# Designing a minibinder for competence damage-inducible protein A

The target is competence damage-inducible protein A from *Porphyromonas crevioricanis*.

Target sequence: MENTTTLVKAIASSLIAARETLSTAESCSGGVLASSITSQSGASAYFEGGVVAYSYAIKTSFLGVSRSDLLTYGAVCETVAVQMAEGIRRRCGSTYGLATTGIAGPEGGSPDKPVGTVWIAVATPDGTYTECLHLDGSRRDIMGLTVNHVLDRLYKLISEDKSC

Starting binder: GSLWFPDNELSIYFAGDDEEYETDEEAYQAALRHFERRVEEDGVPELAALIELLEAAWDKENQ

Computed backbone of the complex, before any changes:
């Protein structure tokens, strides 16, 4: 798996060449995903915008996440990750939307969802990819690994789409 | 660029001209300018929703 800086450069080149765009909706990664993108010059060519939305209110009102799903399952689940990714994609009018939601710690874990449980989602024009990650380390490690995994998945999906 | 809105537990990120701004108001105006240009000049009308979120969060923090 490539490092985050290398992944962002590769993704940027691919998206710009295809005239495609990207947006992000973060929770547990705390803005590290968006910062990884905006810290590289030229991001304005493909990055439409990003939000870090910790509250249920912003998840529901802006991203369109079902309040019933949040109350039933909590924010760390597949369906909320899907709704976040699809929500930001729709709100920013981007080709792809990324979402991260999980438990970076050191607090907030449970037996069912221990610290390091993270759902990522990649919304595309053809559907939405999801993955549940089981990450180890400090809060900072979990946040960084989350960012690396979602970018790696995006890059693989972009590359697979082009092979056809 | 980014803006943090603690009363809404929200941050908004944008790819502005600079990574950092001296004041929150400078960052806010840069974000508005960037998104408004995308809506009006570059054909991304969907970003109007993000402009509305940005303006609402700013107004709440500065009441």
């Amino acid at each position: 798996m490539e490092n985050t800086t290398t992944l962002v450069k590769a993704i940027a080149s691919s998206l710009i060449a295809a005239r495609e765009t990207l947006s992000t909706a973060e929770s547990c990664s705390g803005g590290v995903l968006a910062s990884s993108i905006t810290s590289q010059s030229g991001a304005s060519a493909y990055f439409e915008g990003g939000v870090v939305a910790y509250s249920y209110a912003i998840k529901t009102s802006f991203l369109g996440v079902s309040r019933s799903d949040l109350l039933t399952y909590g924010a760390v689940c597949e369906t909320v990750a899907v709704q976040m990714a699809e929500g930001i994609r729709r709100r920013c009018g981007s080709t792809y939307g990324l979402a991260t939601t999980g438990i970076a710690g050191p607090e907030g874990g449970s037996p069912d969802k221990p610290v390091g449980t993270v759902w990522i989602a990649v919304a595309t024009p053809d559907g939405t990819y999801t993955e549940c990650l089981h990450l180890d380390g400090s809060r900072r490690d979990i946040m960084g690994l989350t960012v690396n995994h979602v970018l790696d998945r995006l890059y693989k999906l972009i590359s697979e789409d082009k092979s056809c | 660029g980014s803006l943090w809105f603690p009363d809404n537990e929200l941050s908004i990120y944008f790819a502005g001209d600079d990574e950092e701004y001296e004041t929150d108001e400078e960052a806010y105006q840069a974000a508005l300018r960037h998104f408004e240009r995308r809506v009006e000049e570059d054909g991304v009308p969907e970003l109007a929703a993000l402009i509305e979120l940005l303006e609402a969060a700013w107004d709440k923090e500065n009441q």

All structures and binding outcomes here are computed predictions, not measurements.

## Y13K and F14K

On the binder's second strand, Y13 contacts target G31, A34, G50 and V52, while F14 grazes target T38. What happens when both become lysine?

Result: Predicted affinity is far lower, with no reliable bound structure. Charged side chains probably suit this largely nonpolar patch poorly.

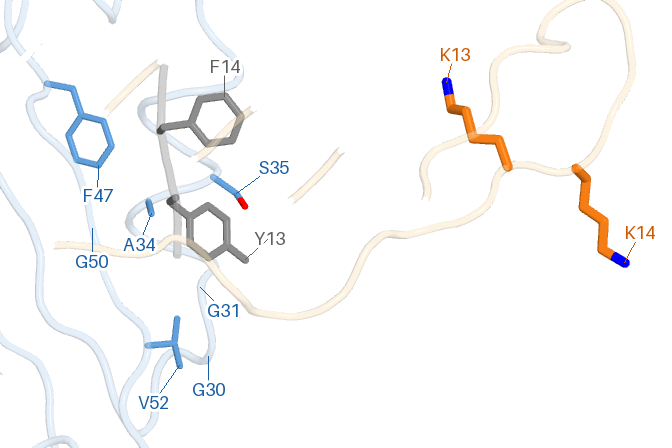
Y13K and F14K overlaid on the baseline pose, with old side chains gray, new ones orange and target residues, including A34 and V52, blue. In every panel, a dashed line is a polar contact in that particular model; some don't hold up in repeat predictions, and the text doesn't count them.

## Y13H and F35Y

Binder F35, in the first helix, brushes target E48. What if it gains a hydroxyl while histidine replaces Y13 against target A34 and V52?

Result: The variant scores far below the baseline and cannot be placed confidently. Histidine may be too small and polar here, though F35Y could contribute.

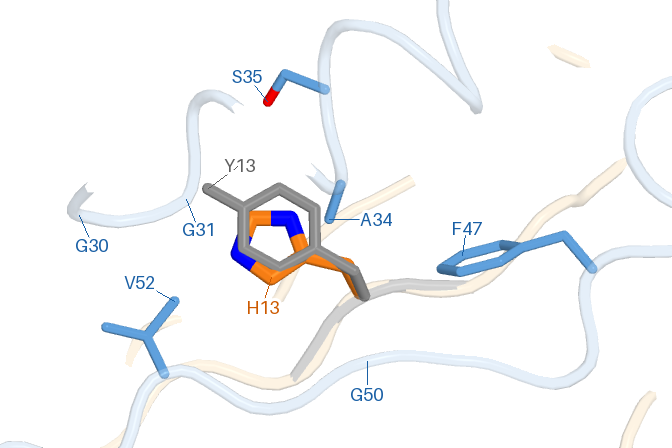
Y13H beside target G31, A34, G50 and V52.

## L10V and A49W

Binder strand residue L10 rests against target V51, and A49, in the second helix, meets target R91. How does shrinking one and enlarging the other fare?

Result: The pair is predicted to diminish binding sharply. No dependable complex emerges; tryptophan may crowd target R91.

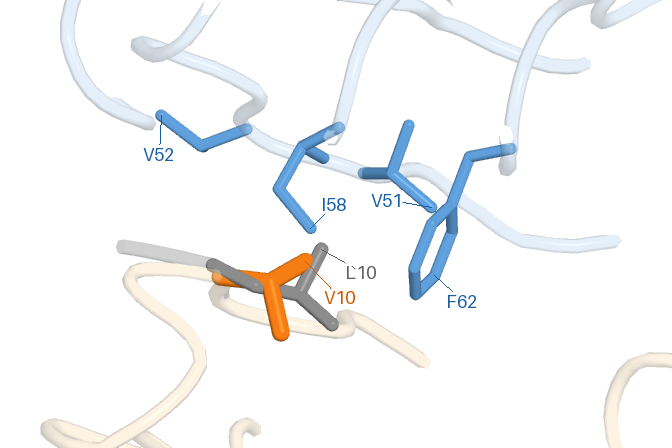
L10V near target V51, I58 and F62.

## A15S and L50V

Binder loop residue A15 touches target A43 and S44, while L50 in the second helix meets target F62. What do serine and valine do here?

Result: This variant comes out far behind in the prediction, its placement uncertain. Valine may fall short of target F62, and it generally favors helices less than leucine.

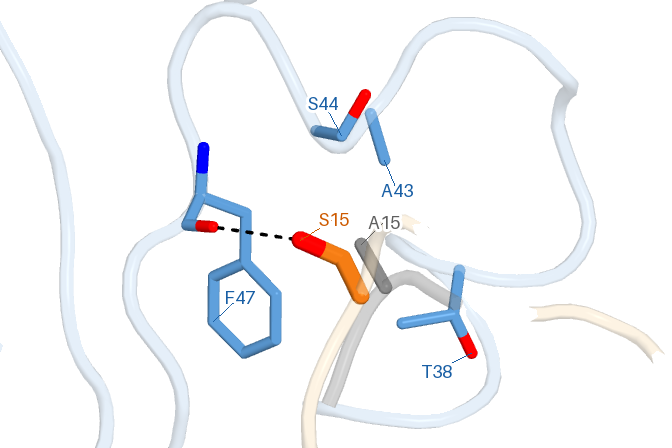
A15S beside target A43, S44 and F47.

## N8S and Y13F

Binder loop residue N8 skims target S55 and I58, and Y13 covers target G31, A34, G50 and V52. What follows from shortening N8 and removing Y13's hydroxyl?

Result: The mutations are predicted to improve binding, and both enter the baseline. S8 remains peripheral, while F13 keeps the same neighbors and the backbone hydrogen bond to target G50. The contacts do not explain the gain, though phenylalanine may better suit this nonpolar patch.

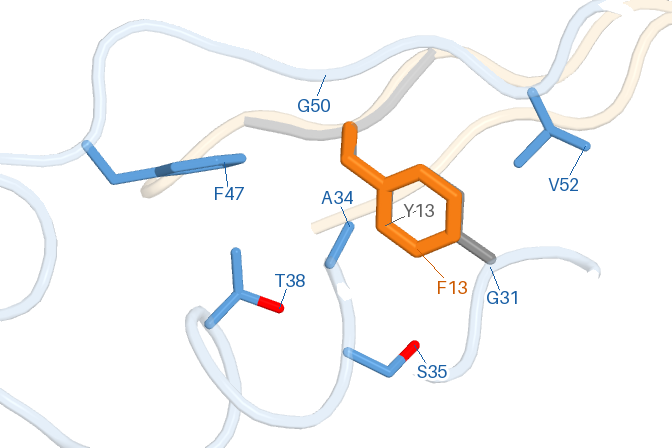
Y13F among target G31, A34, G50 and V52.

## E9I, A15D and V44F

Binder strand residue E9 pairs with target Y54's backbone and touches S55. In the binder's loops, A15 meets target A43 and S44, and V44 grazes target E48 and C92. What if all three change?

Result: Predicted affinity is much lower, and no clear binding mode appears. Burying aspartate's charge could be costly, but no mutation is isolated.

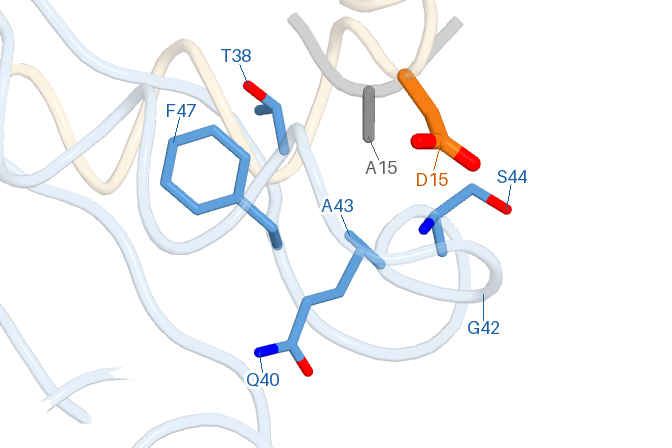
A15D overlaid on the baseline pose near target T38, A43 and S44.

## W4F and E46I

W4, on the binder's first strand, contacts target Y54; E46, in its second helix, contacts target G93. How do a smaller ring and a branched hydrocarbon compare?

Result: They are predicted to impair binding severely, leaving the complex unresolved. Isoleucine may fit near target G93 less easily than flexible glutamate.

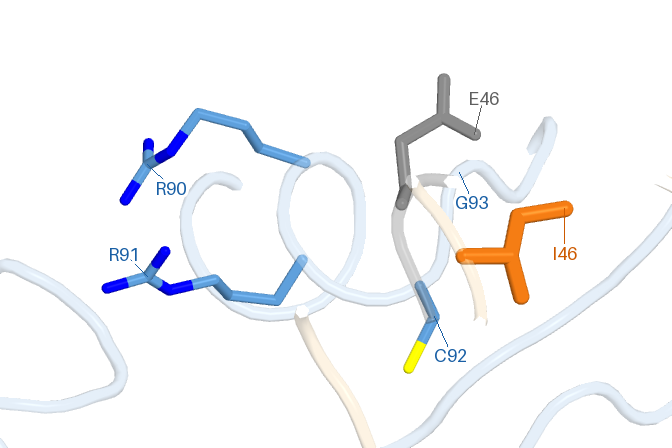
E46I overlaid on the baseline pose near target R91, C92 and G93.

## F14L, D18L and R38M

Binder F14 brushes target T38, loop residue D18 has no lasting partner, and R38 in the first helix forms a salt bridge with target E48. What do two leucines and a methionine bring?

Result: The design scores far below the baseline, without a trustworthy pose. Uncharged methionine cannot keep the salt bridge, a plausible cause.

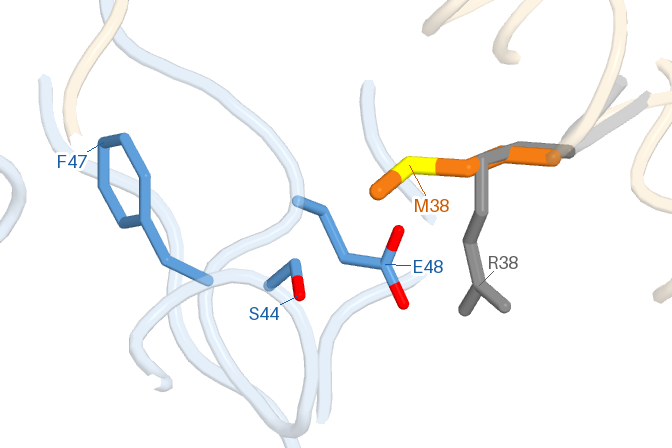
R38M overlaid on the baseline pose near target S44, F47 and E48.

## E9Q and F35N

Binder E9 lies along target Y54 and S55, and F35 lightly touches target E48. What if both carry amide side chains?

Result: The pair falls far behind in the prediction, with no settled placement. Losing the F35 ring might loosen the binder's own fold.

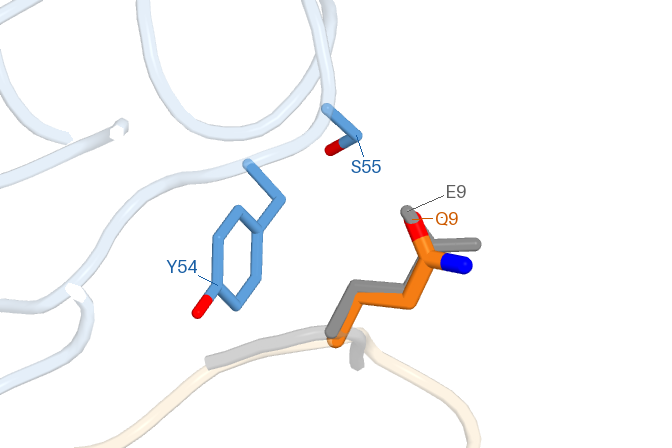
E9Q beside target Y54 and S55.

## E9S and L10K

Binder E9 bonds to target Y54's backbone, and L10 leans on target V51. How does the strand respond to serine and lysine?

Result: The mutations are predicted to diminish binding greatly. No convincing complex forms, perhaps because lysine brings charge to a hydrophobic surface.

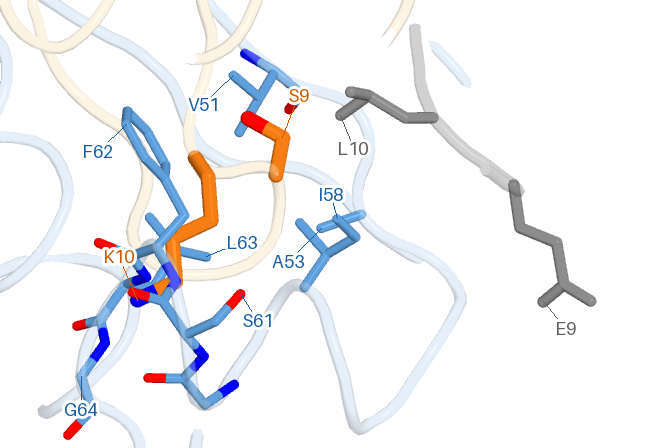
E9S and L10K overlaid on the baseline pose near target V51, I58 and F62.

## F13Q and A15I

Binder F13 covers the patch around target A34 and V52, while A15 adjoins target A43 and S44. What if the first turns polar and the second grows?

Result: Predicted affinity is far lower, and the pose is uncertain. Glutamine probably sacrifices the ring's packing, and isoleucine may crowd the loop.

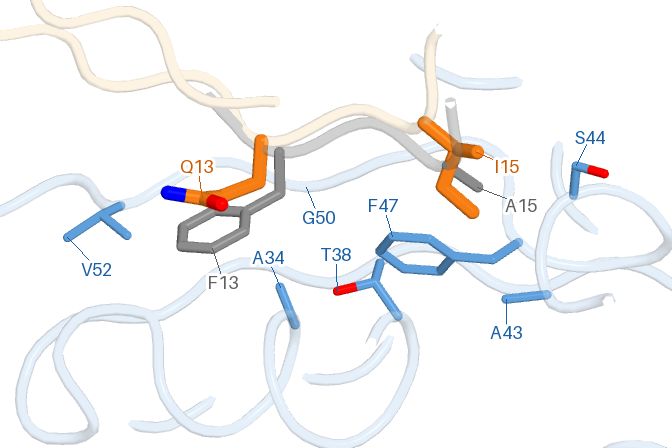
F13Q and A15I near target A34, A43, S44 and V52.

## L10F and V44L

Binder L10 contacts target V51, whereas V44 only skirts target E48 and C92. What does extra hydrophobic bulk do?

Result: The variant scores far below the baseline and lacks a reliable pose. Phenylalanine may be too large for position 10.

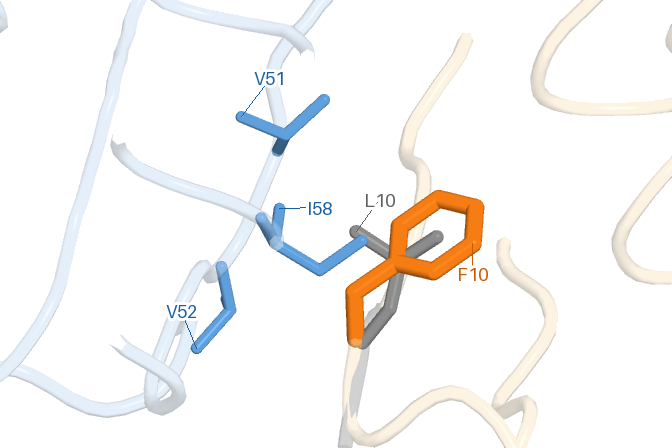
L10F beside target V51, V52 and I58.

## L10V and L50M

Binder leucines 10 and 50 touch target V51 and F62, respectively. What happens with a shorter valine and a longer methionine?

Result: Together they are predicted to boost binding, and both join the baseline. V10 now contacts target I58, while M50 spans target V51, F62 and C92. Flexible methionine may fill space that valine frees. Valine's acceptance here also points toward A49W as the earlier problem.

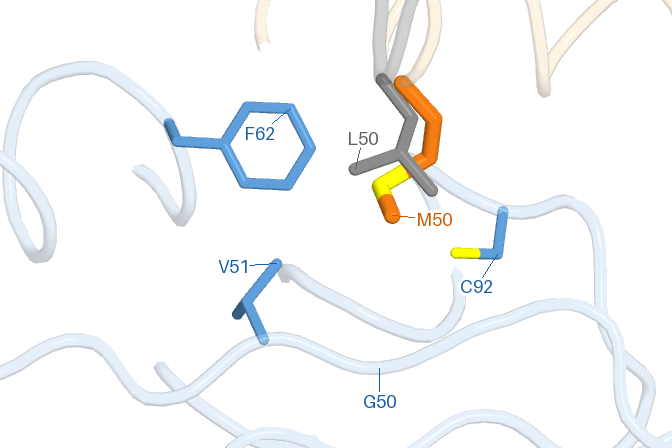
L50M among target V51, F62 and C92.

## F14L and A49N

Binder F14 grazes target T38 and F47, and A49 rests on target R91. How do leucine and asparagine compare?

Result: Predicted affinity is about the same, so the baseline stays. L14 remains marginal. N49 reaches target F62 and hydrogen-bonds to R91, including its backbone; binder A15 and E46 gain target F47 and C92, respectively. The cost of stripping water from asparagine may offset these additions.

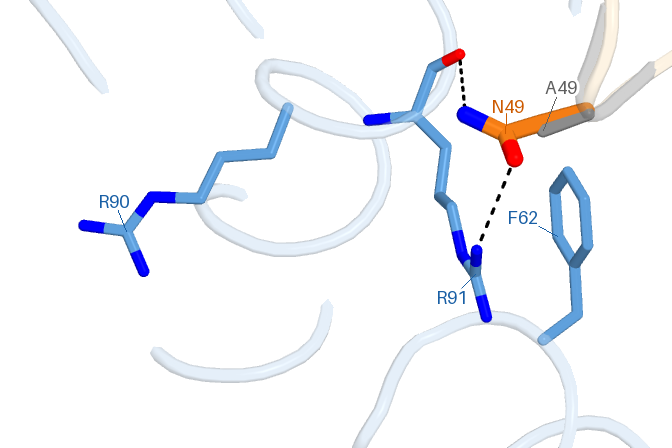
A49N near target F62, R90 and R91.

## D18Q and E46I

Binder D18 makes no persistent target contact, while E46 sits against target G93. What if both lose their charge?

Result: The pair is predicted to impair binding heavily. Q18 remains unengaged, I46 only skims target R90 through G93, and binder E9 loses its backbone bond to target Y54. Both variants containing E46I fare badly, suggesting a poor fit, although neither isolates it.

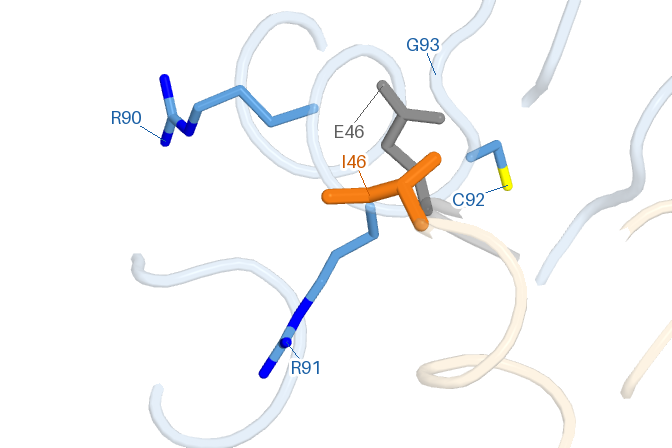
E46I beside target R90, R91, C92 and G93.

## E9S, D18S and F35K

Binder E9 meets target Y54 and S55, D18 has no regular partner, and F35 brushes target E48 and G49. What comes of two serines and a lysine?

Result: The design comes out far behind in the prediction, with no dependable pose. As with F35N, losing the ring may disturb the binder's packing, though E9S is also a repeat suspect.

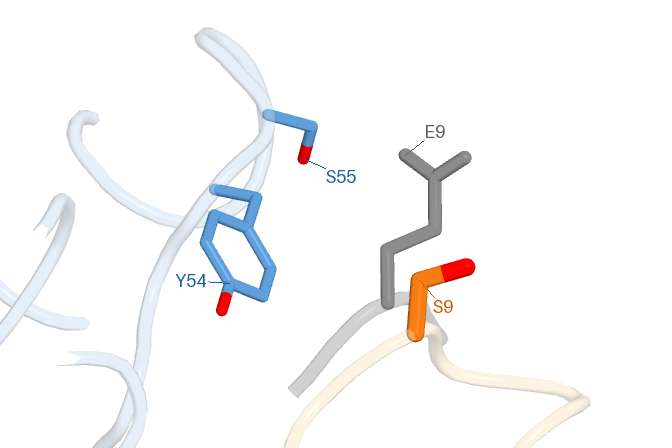
E9S beside target Y54 and S55.

## F13L and A15D

Binder F13 lies over target G31, A34, G50 and V52, and A15 meets target A43 and S44. How do leucine and aspartate fare?

Result: Predicted affinity is much lower. L13 trades target G31 for V51, and binder E9 loses its backbone bond to target Y54. D15 adds target T38 and hydrogen bonds to the A43 and S44 backbones, and further contacts appear elsewhere. The lost ring, weaker strand pairing and partly buried charge may outweigh these gains.

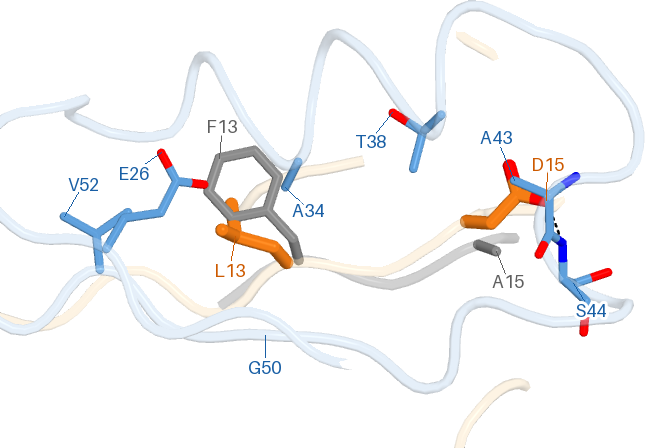
F13L and A15D near target A34, T38, A43, S44 and V52.

## V10L and F13L

Binder V10 touches target I58, and F13 reaches from target G31 to V52. What if both become leucine?

Result: The variant scores below the baseline. L10 adds target V51, and binder H34 bonds to target E48's backbone. L13 also gains target V51 but loses G31 and V52, suggesting that leucine covers this patch less well than a flat ring.

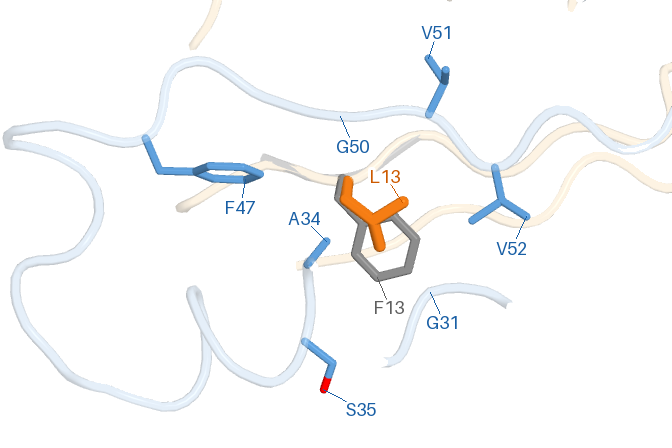
F13L among target G31, A34, G50, V51 and V52.

## E9G, F35W and A49S

Binder E9 pairs with target Y54 and touches S55, F35 skims target E48 and G49, and A49 contacts target R91. What do glycine, tryptophan and serine change?

Result: The trio comes out ahead in the prediction and becomes the baseline. G9 forms backbone hydrogen bonds with both target Y54 and S55, perhaps through glycine's flexibility. W35 and S49 bond to the backbones of target E48 and R91, respectively. Binder V10 gains target V51, while binder W4 leaves target Y54. The added hydrogen bonds plausibly help, but no single mutation can take the credit.

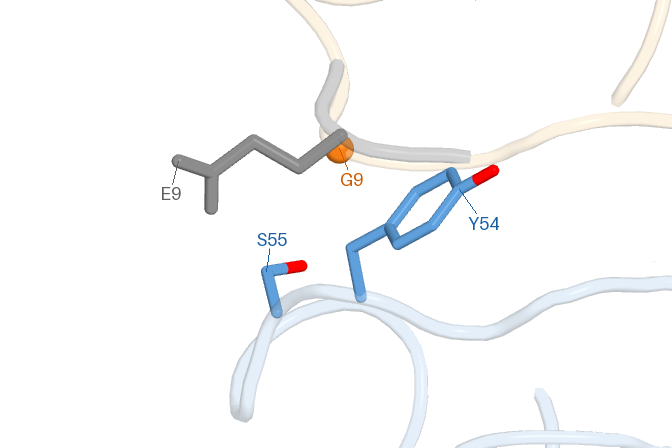
E9G beside target Y54 and S55.

## What this target wants from a binder

The best design carries N8S, E9G, L10V, Y13F, F35W, A49S and L50M. Its predicted affinity is far higher than the starting binder's, and its interface is modelled confidently.

Final binder: GSLWFPDSGVSIFFAGDDEEYETDEEAYQAALRHWERRVEEDGVPELASMIELLEAAWDKENQ

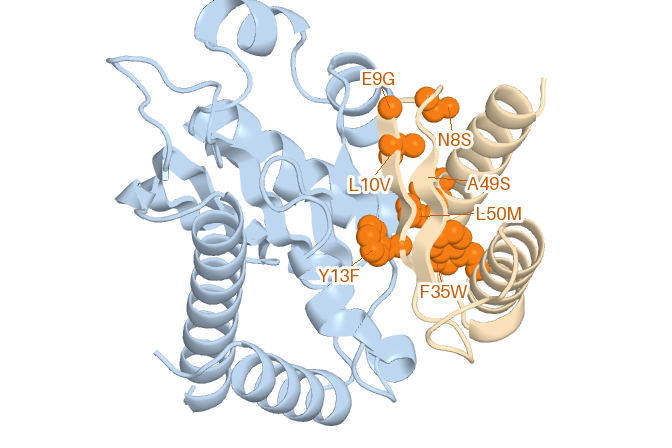
The final complex, with the target pale blue, the binder pale orange and side chains that differ from the start as orange spheres.

The predictions favor a binder strand whose positions 9, 11 and 13 pair, backbone to backbone, with target Y54, V52 and G50. Because mutations always come in groups, side-chain preferences are inferences: glycine at 9, a modest aliphatic residue at 10, phenylalanine at 13 and small alanine at 15 in the following loop.

In the binder's first helix, the favored arrangement holds target E48 through a salt bridge from R38 and a hydrogen bond from W35. In the second, hydrophobic L47, M50 and L53 cover the surface around target F62 and C92, E46 sits by target G93, and a small residue at 49 meets target R91.

The predictions argue against variants with lysine or phenylalanine at 10, lysine, histidine, glutamine or leucine at 13, and aspartate, isoleucine or serine at 15. They likewise disfavor those that remove R38, put tyrosine, asparagine or lysine at 35, or introduce I46, W49 or V50. Extra contacts alone do not ensure higher predicted affinity; the favored designs keep their strand pairing and hydrophobic fit as well.